Tuning an antibody Fv against a grass prefoldin subunit 6

The target is prefoldin subunit 6 from the grass family, Poaceae, and the sequence used may cover just one domain of it. The site is helical and draws on two stretches, one near each end of the chain, where charged and polar side chains mix with hydrophobic ones.

Target sequence: MATAAAGLAPAKEVVEKKVELLKEIRAHEVAIAELDNLNPSRAVYQKAGNIFFRKSVKSVITTEQKQLDQAKARLSKLNQA

Starting Fv: VH: EVQLQQSGPELVKPGASVKMSCKASGYTFTAFEMHWVKQKPGQGLEWIGYIDPEDGNTKYNEKFKGKATLTSDKSSSTAYMELSSLTSEDSAVYYCARSPSFEYWGQGTLVTVSA VL: DIVMTQSPATLSVTPGDRVSLSCRASQSIDILLHWYRQKSHESPRLLIKYADNLESGIPSRFSGSGSGSDFTLSINSVEPEDVGVYYCQNGLVPPYTFGSGTKLEIK

Predicted complex (target, then binder):
Amino acid sequence: MATAAAGLAPAKEVVEKKVELLKEIRAHEVAIAELDNLNPSRAVYQKAGNIFFRKSVKSVITTEQKQLDQAKARLSKLNQA
Amino acid sequence: EVQLQQSGPELVKPGASVKMSCKASGYTFTAFEMHWVKQKPGQGLEWIGYIDPEDGNTKYNEKFKGKATLTSDKSSSTAYMELSSLTSEDSAVYYCARSPSFEYWGQGTLVTVSA
Amino acid sequence: DIVMTQSPATLSVTPGDRVSLSCRASQSIDILLHWYRQKSHESPRLLIKYADNLESGIPSRFSGSGSGSDFTLSINSVEPEDVGVYYCQNGLVPPYTFGSGTKLEIK
């Protein structure tokens, strides 16, 4: 069963990496869905380190969507293990 | 906004080759692999392989090695699949789909192999 | 290759029924399982990704469950528009194989 053992080890590592990216993806999807329920011009505050930035809901959605797309792209590249 | 537009149907003779295209828009073409899927009339879906447009890296289902060749062109955001030595078993609709979960599919390219 | 086995092959239902479609992988794929619906003369459409994550724009009557090797797609109240063939797909490693499909039809 040497072939099965070798194939299994890479599969576990791939699964772990994919699952971590999926957590990131789901967080962005949830944030976007919740923000979509707000007035697009409403001000919200985002924490960046020790500083709070005042931004519009629309601006935050745009940023979240960009980060979501980047995480999906990273997940896609894991197919090439 | 993301769209995958595939080339039109092909009627070809046995033994010939055919090359079809999948033009991507609405996202960064090189950031995602492009996958290809075969569906014979009235049958299920078969994964053919993928190409990474960033570096040209490919992975094929063993069943399609020697049959399908995947290429891409960064400048036109277009992925290509060439099928060689066509037989009636190659008559199918061929889809392109974007990774990682196939949330975007092309409309399909019908290939009909007829004597 | 990971073999994906779907059952039943055909499911005939009445609108409003609750239905469950089964997909089993020949080895564990954790949660890396995707579900698609293909309506007649259309491209497949992603319904659920990563076993239980509903794709944007898909009605909430659809849900997914399972992990490891046994997965279920549920529709809590079937609508006439849900007619089509449902496919599960291995998302773990190449080849990214599909199941043979479950055809959902209305009586």
């Amino acid at each position: 069963m040497a072939t099965a053992a070798a194939g299994l080890a890479p599969a576990k590592e791939v699964v772990e990496k994919k699952v971590e990216l999926l957590k990131e993806i789901r967080a962005h999807e949830v944030a976007i869905a919740e923000l979509d329920n707000l007035n697009p011009s409403r001000a919200v505050y985002q924490k960046a380190g020790n500083i709070f930035f005042r931004k519009s809901v629309k601006s935050v959605i745009t940023t979240e969507q960009k980060q979501l797309d980047q995480a999906k792209a990273r997940l896609s590249k894991l197919n090439q293990a | 906004e993301v769209q995958l537009q595939q080339s039109g149907p092909e009627l070809v003779k046995p033994g010939a080759s055919v090359k079809m295209s999948c033009k991507a828009s609405g996202y960064t073409f090189t950031a995602f692999e492009m996958h290809w899927v075969k569906q014979k009339p009235g049958q299920g879906l078969e994964w053919i392989g993928y190409i990474d447009p960033e570096d040209g890296n490919t992975k094929y289902n063993e069943k399609f090695k020697g049959k399908a060749t995947l290429t891409s062109d960064k400048s036109s955001s277009t992925a290509y699949m060439e099928l060689s030595s066509l037989t009636s078993e190659d008559s199918a609709v061929y889809y392109c789909a974007r990774s990682p979960s196939f949330e975007y599919w092309g409309q399909g390219t019908l290939v009909t192999v007829s004597a | 290759d990971i073999v994906m086995t779907q059952s039943p092959a055909t499911l005939s239902v009445t609108p409003g029924d609750r239905v469950s479609l089964s997909c089993r992988a020949s080895q564990s794929i954790d949660i890396l399982l995707h579900w698609y619906r293909q309506k007649s003369h259309e491209s497949p459409r992603l319904l659920i990704k990563y076993a239980d994550n509903l794709e944007s724009g898909i009605p909430s009557r659809f849900s997914g469950s399972g992990s490891g090797s046994d997965f279920t797609l549920s529709i809590n109240s079937v609508e006439p528009e849900d007619v089509g063939v449902y496919y599960c797909q291995n998302g773990l490693v190449p080849p990214y194989t599909f199941g043979s499909g479950t055809k959902l039809e209305i009586k």

Every verdict on binding here comes from a computed assessment of a modelled interface, so neither structures nor outcomes are measured. Residues are numbered sequentially along each chain rather than by an antibody scheme. Each round modifies the best design so far and is compared with it, beginning with a starting Fv that the modelling cannot place reliably on the target.

Round 1 tries heavy-chain F32S in CDR-H1, and predicted binding is weaker. The swap trades a large aromatic ring for a small hydroxyl side chain. Neither version settles into a trustworthy pose, so there are no contacts to explain the drop. Phe32 stays.

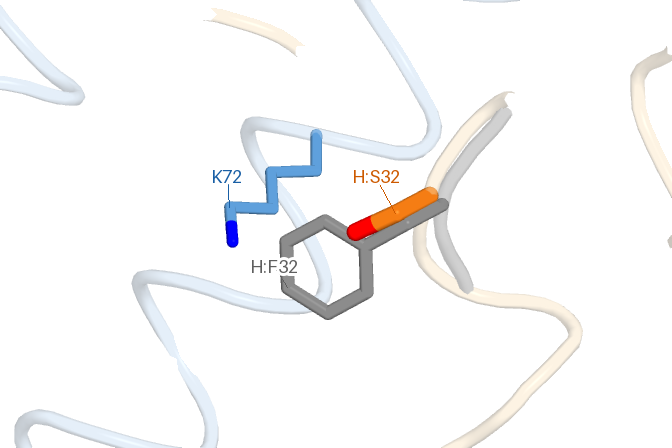
Heavy-chain F32S near target Lys72, with the old binder laid onto the new pose; in the close-ups the old side chain is gray, the new one orange and the target's residues blue. In every panel, a dashed line is a polar contact in that particular model; a bond that most other predictions lack is treated as absent in the text.

In round 2, heavy-chain D52T in CDR-H2 is predicted to be deleterious. Threonine removes a negative charge and adds a branch next to the backbone. The placement is uncertain both before and after, so I can't tie the result to any particular interaction. The starting Fv remains the best design so far.

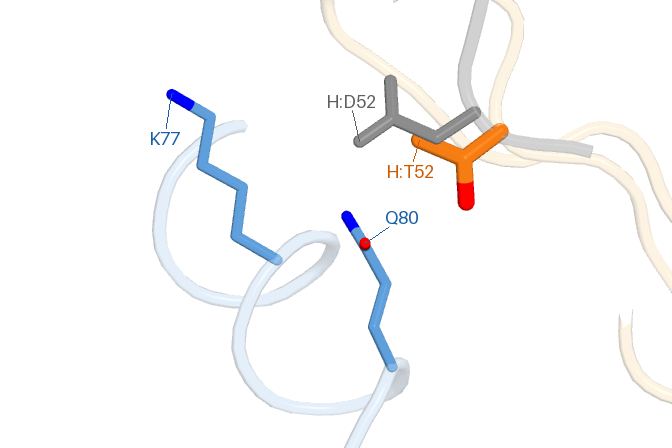
Heavy-chain D52T, shown with target Lys77 and Gln80.

Round 3 makes light-chain K49R, at a framework position just before CDR-L2, and this is predicted to stabilize the complex. With lysine there is no dependable pose. With arginine there is one, in which Arg49 forms a salt bridge with target Glu29 and rests against target Leu22. Both side chains are positive, so charge alone cannot be the reason. More likely, arginine's longer reach and broad guanidinium group let it meet the glutamate while lying along the leucine. The swap is carried forward.

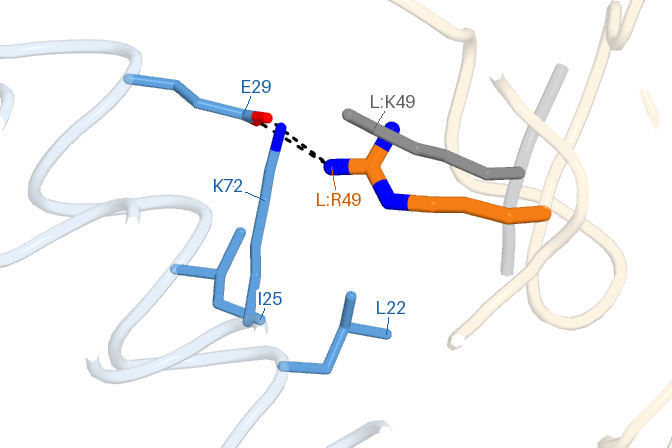
Light-chain K49R, shown with target Leu22, Ile25, Glu29 and Lys72.

Light-chain L92Q in CDR-L3 is round 4, and predicted affinity falls sharply. Leu92 only grazes target Ala11, Val15 and Lys18, yet the glutamine variant can no longer be placed with confidence. A polar amide may sit poorly by this largely nonpolar patch, but such light contacts don't account for so large a loss. Leucine is kept.

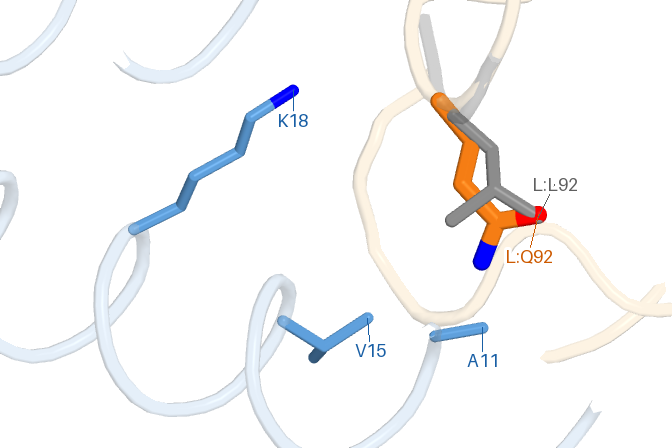
Light-chain L92Q by target Ala11, Val15 and Lys18, with the variant laid onto the earlier design's pose.

Round 5 tests heavy-chain P100I in CDR-H3, which is predicted to destabilize the complex severely. Pro100 nestles against target Leu75 and Ser76, and its backbone hydrogen bonds to target Asn79. With isoleucine, no convincing pose remains. Isoleucine is amply hydrophobic, so my inference is that proline's compact ring and its restraint on the backbone are what fit this short loop to the helix. The swap is dropped.

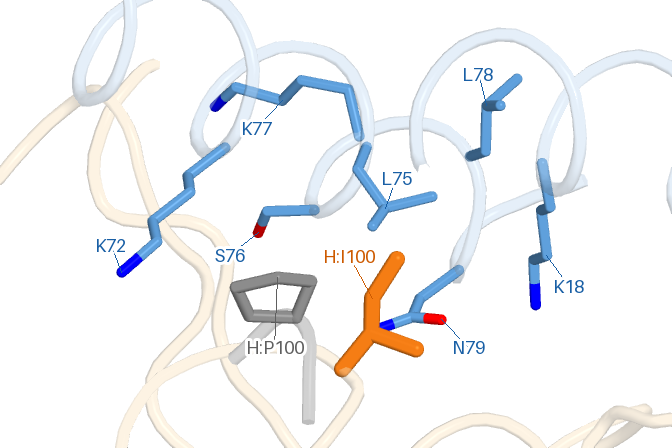
Heavy-chain P100I among target Lys18, Lys72, Leu75, Ser76, Lys77, Leu78 and Asn79, with the variant laid onto the earlier design's pose.

For round 6 the swap is heavy-chain S99E, next door in CDR-H3, and predicted binding is much weaker. Ser99 sits against target Ser76 and hydrogen bonds to it, whereas the glutamate variant has no reliable placement. Two serines in contact imply a close approach, which probably leaves little room for a longer side chain with a charge that needs solvating. The design keeps Ser99.

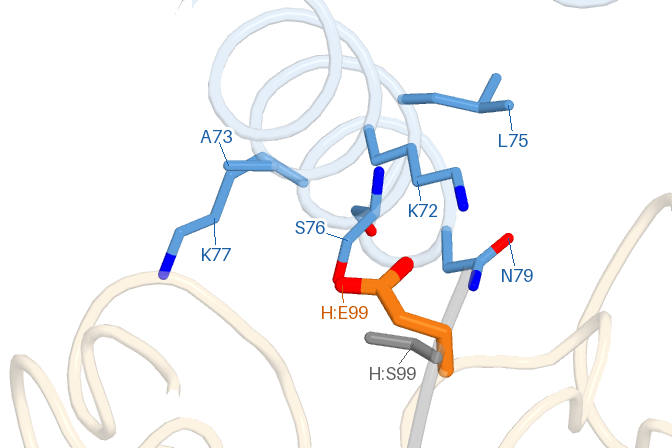
Heavy-chain S99E among target Lys72, Ala73, Leu75, Ser76, Lys77 and Asn79, with the variant laid onto the earlier design's pose.

Round 7 brings light-chain Y50K in CDR-L2, predicted to weaken binding greatly. The tyrosine ring lies against target Leu22 and Leu75, linking the two stretches of the site, and with lysine the pose becomes uncertain. A flexible, charged chain is presumably a poor cover for a pair of leucines, and it may also be repelled by nearby target Lys18. The lysine is discarded.

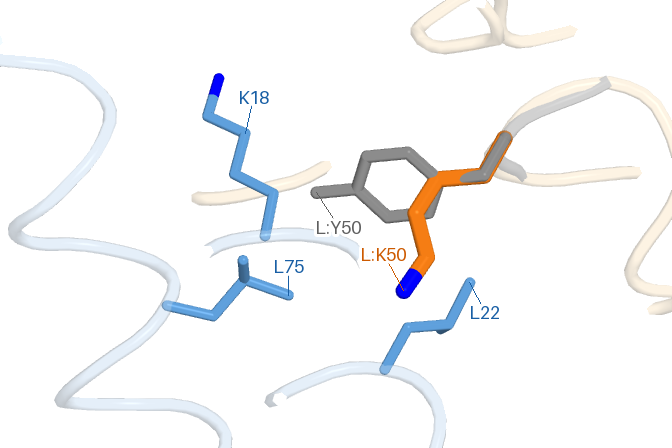
Light-chain Y50K by target Lys18, Leu22 and Leu75, with the variant laid onto the earlier design's pose.

With light-chain R49Y in round 8, predicted affinity falls a long way. Arg49 supplies both the salt bridge to target Glu29 and contact with target Leu22, while the Tyr49 variant cannot be positioned dependably. Tyrosine could in principle cover a leucine, but it cannot pair charges with a glutamate. Taken with the lysine result, this suggests that both charge and shape matter here. Arg49 is retained.

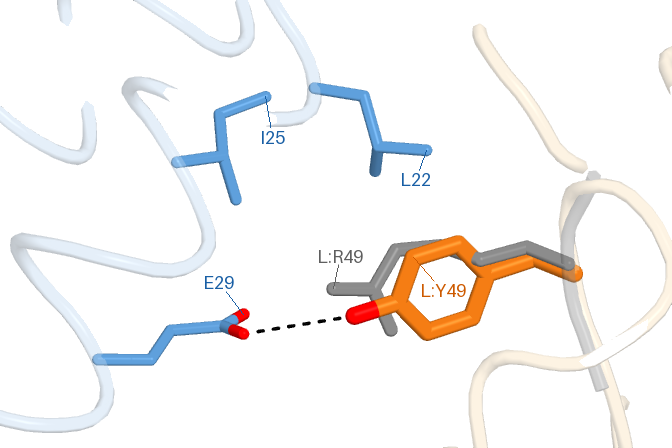
Light-chain R49Y, shown with target Leu22, Ile25 and Glu29.

Round 9 combines heavy-chain E33I in CDR-H1 with light-chain Y50F, and the pair is predicted to strengthen binding. Heavy-chain Glu33 makes side-chain hydrogen bonds to target Ser76 and Gln80 and also leans on Gln80. Ile33 gives these up, keeps the backbone hydrogen bond to Ser76, and lies against target Lys77. Light-chain Phe50 preserves the contacts with target Leu22 and Leu75 and adds target Lys18. Lysine has a long hydrocarbon stem, so both swaps may profit from presenting nonpolar surface to one.

The surroundings shift as well. Heavy-chain Asp52 and Pro100 gain contact with target Lys77 and Lys72, respectively, while heavy-chain Asp52 and Asn57 lose their hydrogen bonds to target Gln80. Light-chain Arg49 ends up near the like charge of target Lys72. Neither swap is tested alone, so the credit belongs to the pair, and both enter the best design so far.

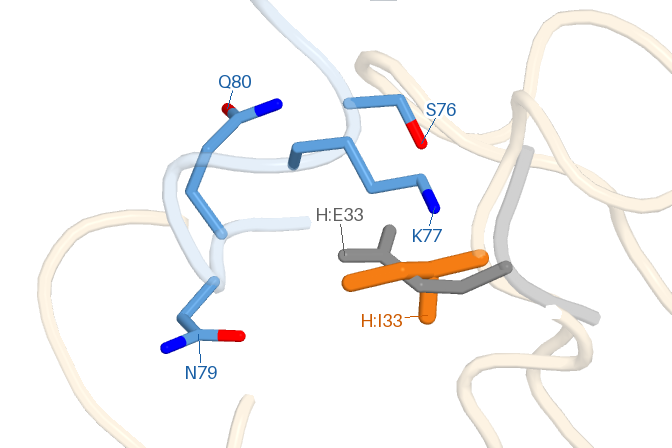
Heavy-chain E33I, shown with target Ser76, Lys77, Asn79 and Gln80.

In round 10, light-chain N53S in CDR-L2 is predicted to be neutral. Asn53 touches target Leu22 and Arg26 and hydrogen bonds to the arginine. The smaller serine loses the packing but holds on to the hydrogen bond, which suggests that the packing contributes little and that either polar side chain will serve. With nothing gained, Asn53 stays.

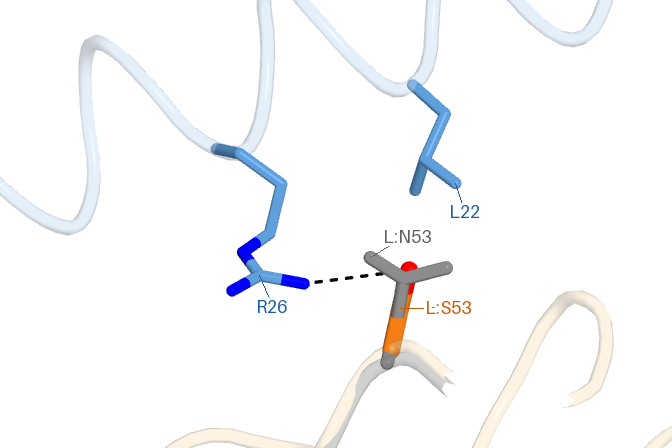
Light-chain N53S, shown with target Leu22 and Arg26.

Round 11 pairs heavy-chain E54D in CDR-H2 with light-chain I31L in CDR-L1, and predicted binding is about the same. Heavy-chain Glu54 forms a salt bridge with target Lys77, which the shorter aspartate scarcely reaches. Light-chain Ile31 sits against target Val19, which leucine only brushes. Both contacts thin out at no clear cost, so they may be peripheral, although a joint test hides the individual effects. Neither swap is adopted.

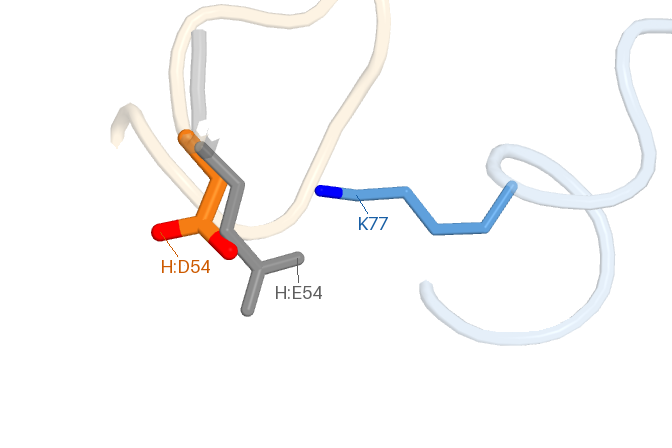
Heavy-chain E54D, shown with target Lys77.

Round 12 introduces light-chain G91D in CDR-L3, and predicted affinity rises. Gly91 makes only glancing contact with target Lys18 and Ala81. Asp91 engages Lys18 through both a salt bridge and a backbone hydrogen bond. Across the interface, heavy-chain Asp52 also recovers its hydrogen bond and packing with target Gln80. The likely explanation is that a carboxylate now complements the lysine's charge, where glycine has no side chain to offer. This becomes the best design so far.

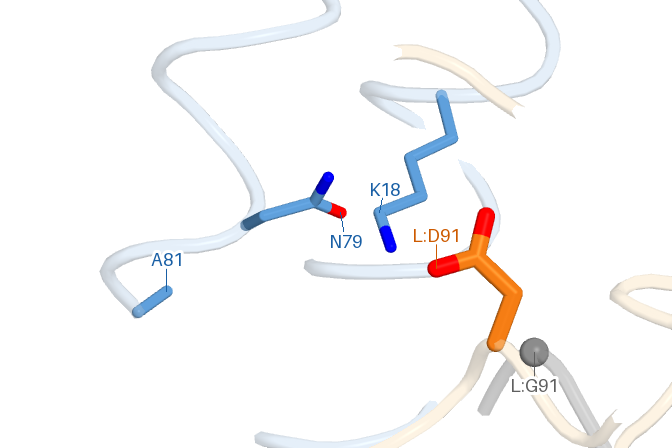
Light-chain G91D, shown with target Lys18, Asn79 and Ala81.

Heavy-chain N57L in CDR-H2, tried in round 13, leaves predicted affinity essentially unchanged. By this stage Asn57 is again hydrogen bonded to target Gln80, whereas leucine makes no lasting contact with the target. That bond seems dispensable, perhaps because heavy-chain Asp52 also engages the glutamine, or because water replaces an exposed hydrogen bond cheaply. The design keeps Asn57.

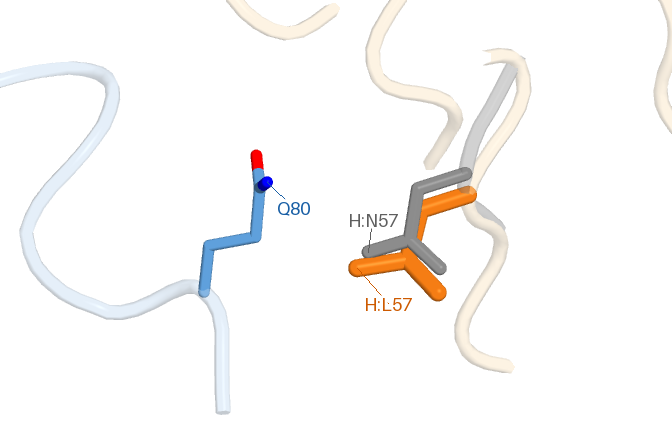
Heavy-chain N57L, shown with target Gln80.

Round 14 applies light-chain R49A/F50V, which is predicted to destabilize the complex. Alanine has no steady contact with the target, so the salt bridge to target Glu29 disappears, along with the potentially repulsive approach to target Lys72. Valine still touches target Leu22 but, unlike phenylalanine, does not reach target Leu75. Either loss could be responsible, and this round cannot separate them. Both swaps are rejected.

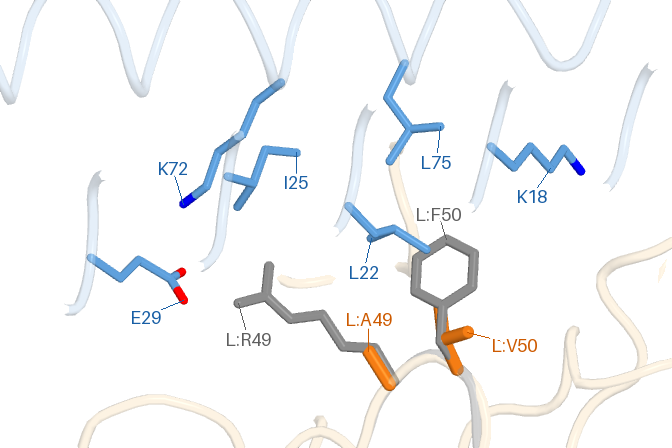
Light-chain R49A/F50V, shown with target Lys18, Leu22, Ile25, Glu29, Lys72 and Leu75.

In round 15, light-chain I31W is predicted to be deleterious. Despite its size, tryptophan makes only faint contact with target Val19, where isoleucine packs against it. Leucine loosens the same contact in round 11 without an evident penalty, so that alone is an incomplete explanation. The bulky indole may simply be hard to accommodate. Ile31 remains.

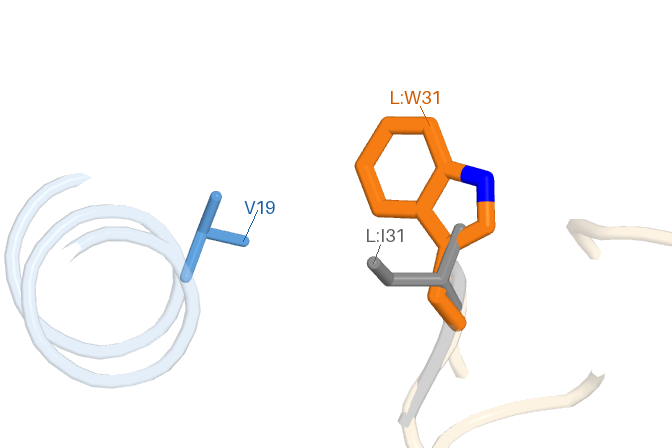
Light-chain I31W, shown with target Val19.

Round 16 returns to heavy-chain F32S, and predicted binding is weaker. This time there are contacts to read. Phe32 spreads across target Lys72, Ala73 and Ser76, while serine merely skims target Ser76 and Lys77. The ring probably buries a stretch of helix surface that a small polar group leaves uncovered. Phenylalanine is kept.

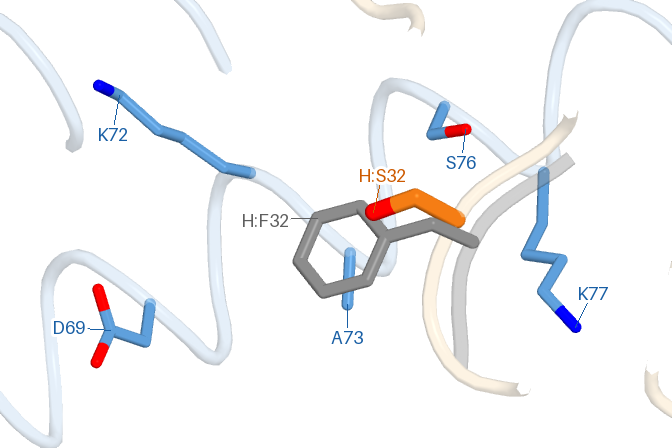
Heavy-chain F32S, shown with target Asp69, Lys72, Ala73, Ser76 and Lys77.

The overall best is the design from round 12, carrying heavy-chain E33I and light-chain K49R/Y50F/G91D. Its predicted binding is far stronger than that of the start, though the modelled interface is only moderately confident.

Final Fv: VH: EVQLQQSGPELVKPGASVKMSCKASGYTFTAFIMHWVKQKPGQGLEWIGYIDPEDGNTKYNEKFKGKATLTSDKSSSTAYMELSSLTSEDSAVYYCARSPSFEYWGQGTLVTVSA VL: DIVMTQSPATLSVTPGDRVSLSCRASQSIDILLHWYRQKSHESPRLLIRFADNLESGIPSRFSGSGSGSDFTLSINSVEPEDVGVYYCQNDLVPPYTFGSGTKLEIK

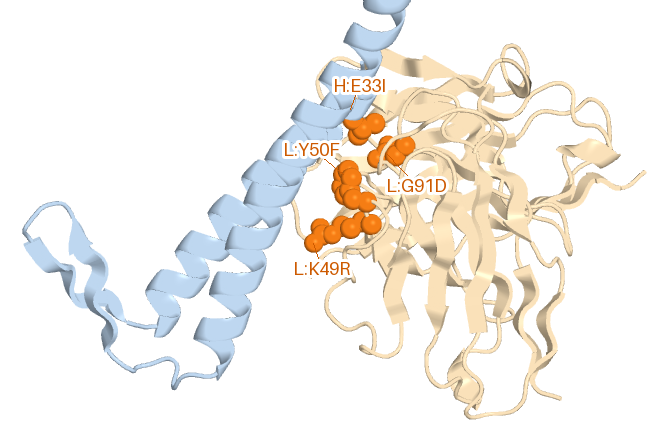
The whole final complex, with the target pale blue, the binder pale orange and the side chains that differ from the start as orange spheres.

On the light-chain side, the predictions favor an aromatic ring at position 50 spanning target Leu22 and Leu75, together with well-placed charges: arginine at 49 for target Glu29 and aspartate at 91 for target Lys18. They also favor leucine at 92 and a medium-sized aliphatic residue at 31, by target Val19.

On the heavy-chain side, they favor a close fit around target Ser76, with phenylalanine at 32, a small hydrogen-bonding serine at 99 and proline at 100. Isoleucine at 33 fits there too, though it is supported only together with light-chain Phe50. Asp52 is worth keeping next to target Lys77 and Gln80, while heavy-chain 54 and 57 and light-chain 53 look more forgiving.

What the predictions argue against is putting charge on the leucine patch, crowding target Ser76 with a long acidic side chain, replacing the CDR-H3 proline, shrinking the contacting aromatic rings, or adding bulk by target Val19. Swaps that look mild, such as lysine for arginine at light-chain 49 or glutamine for leucine at light-chain 92, can decide whether a convincing complex is modelled at all.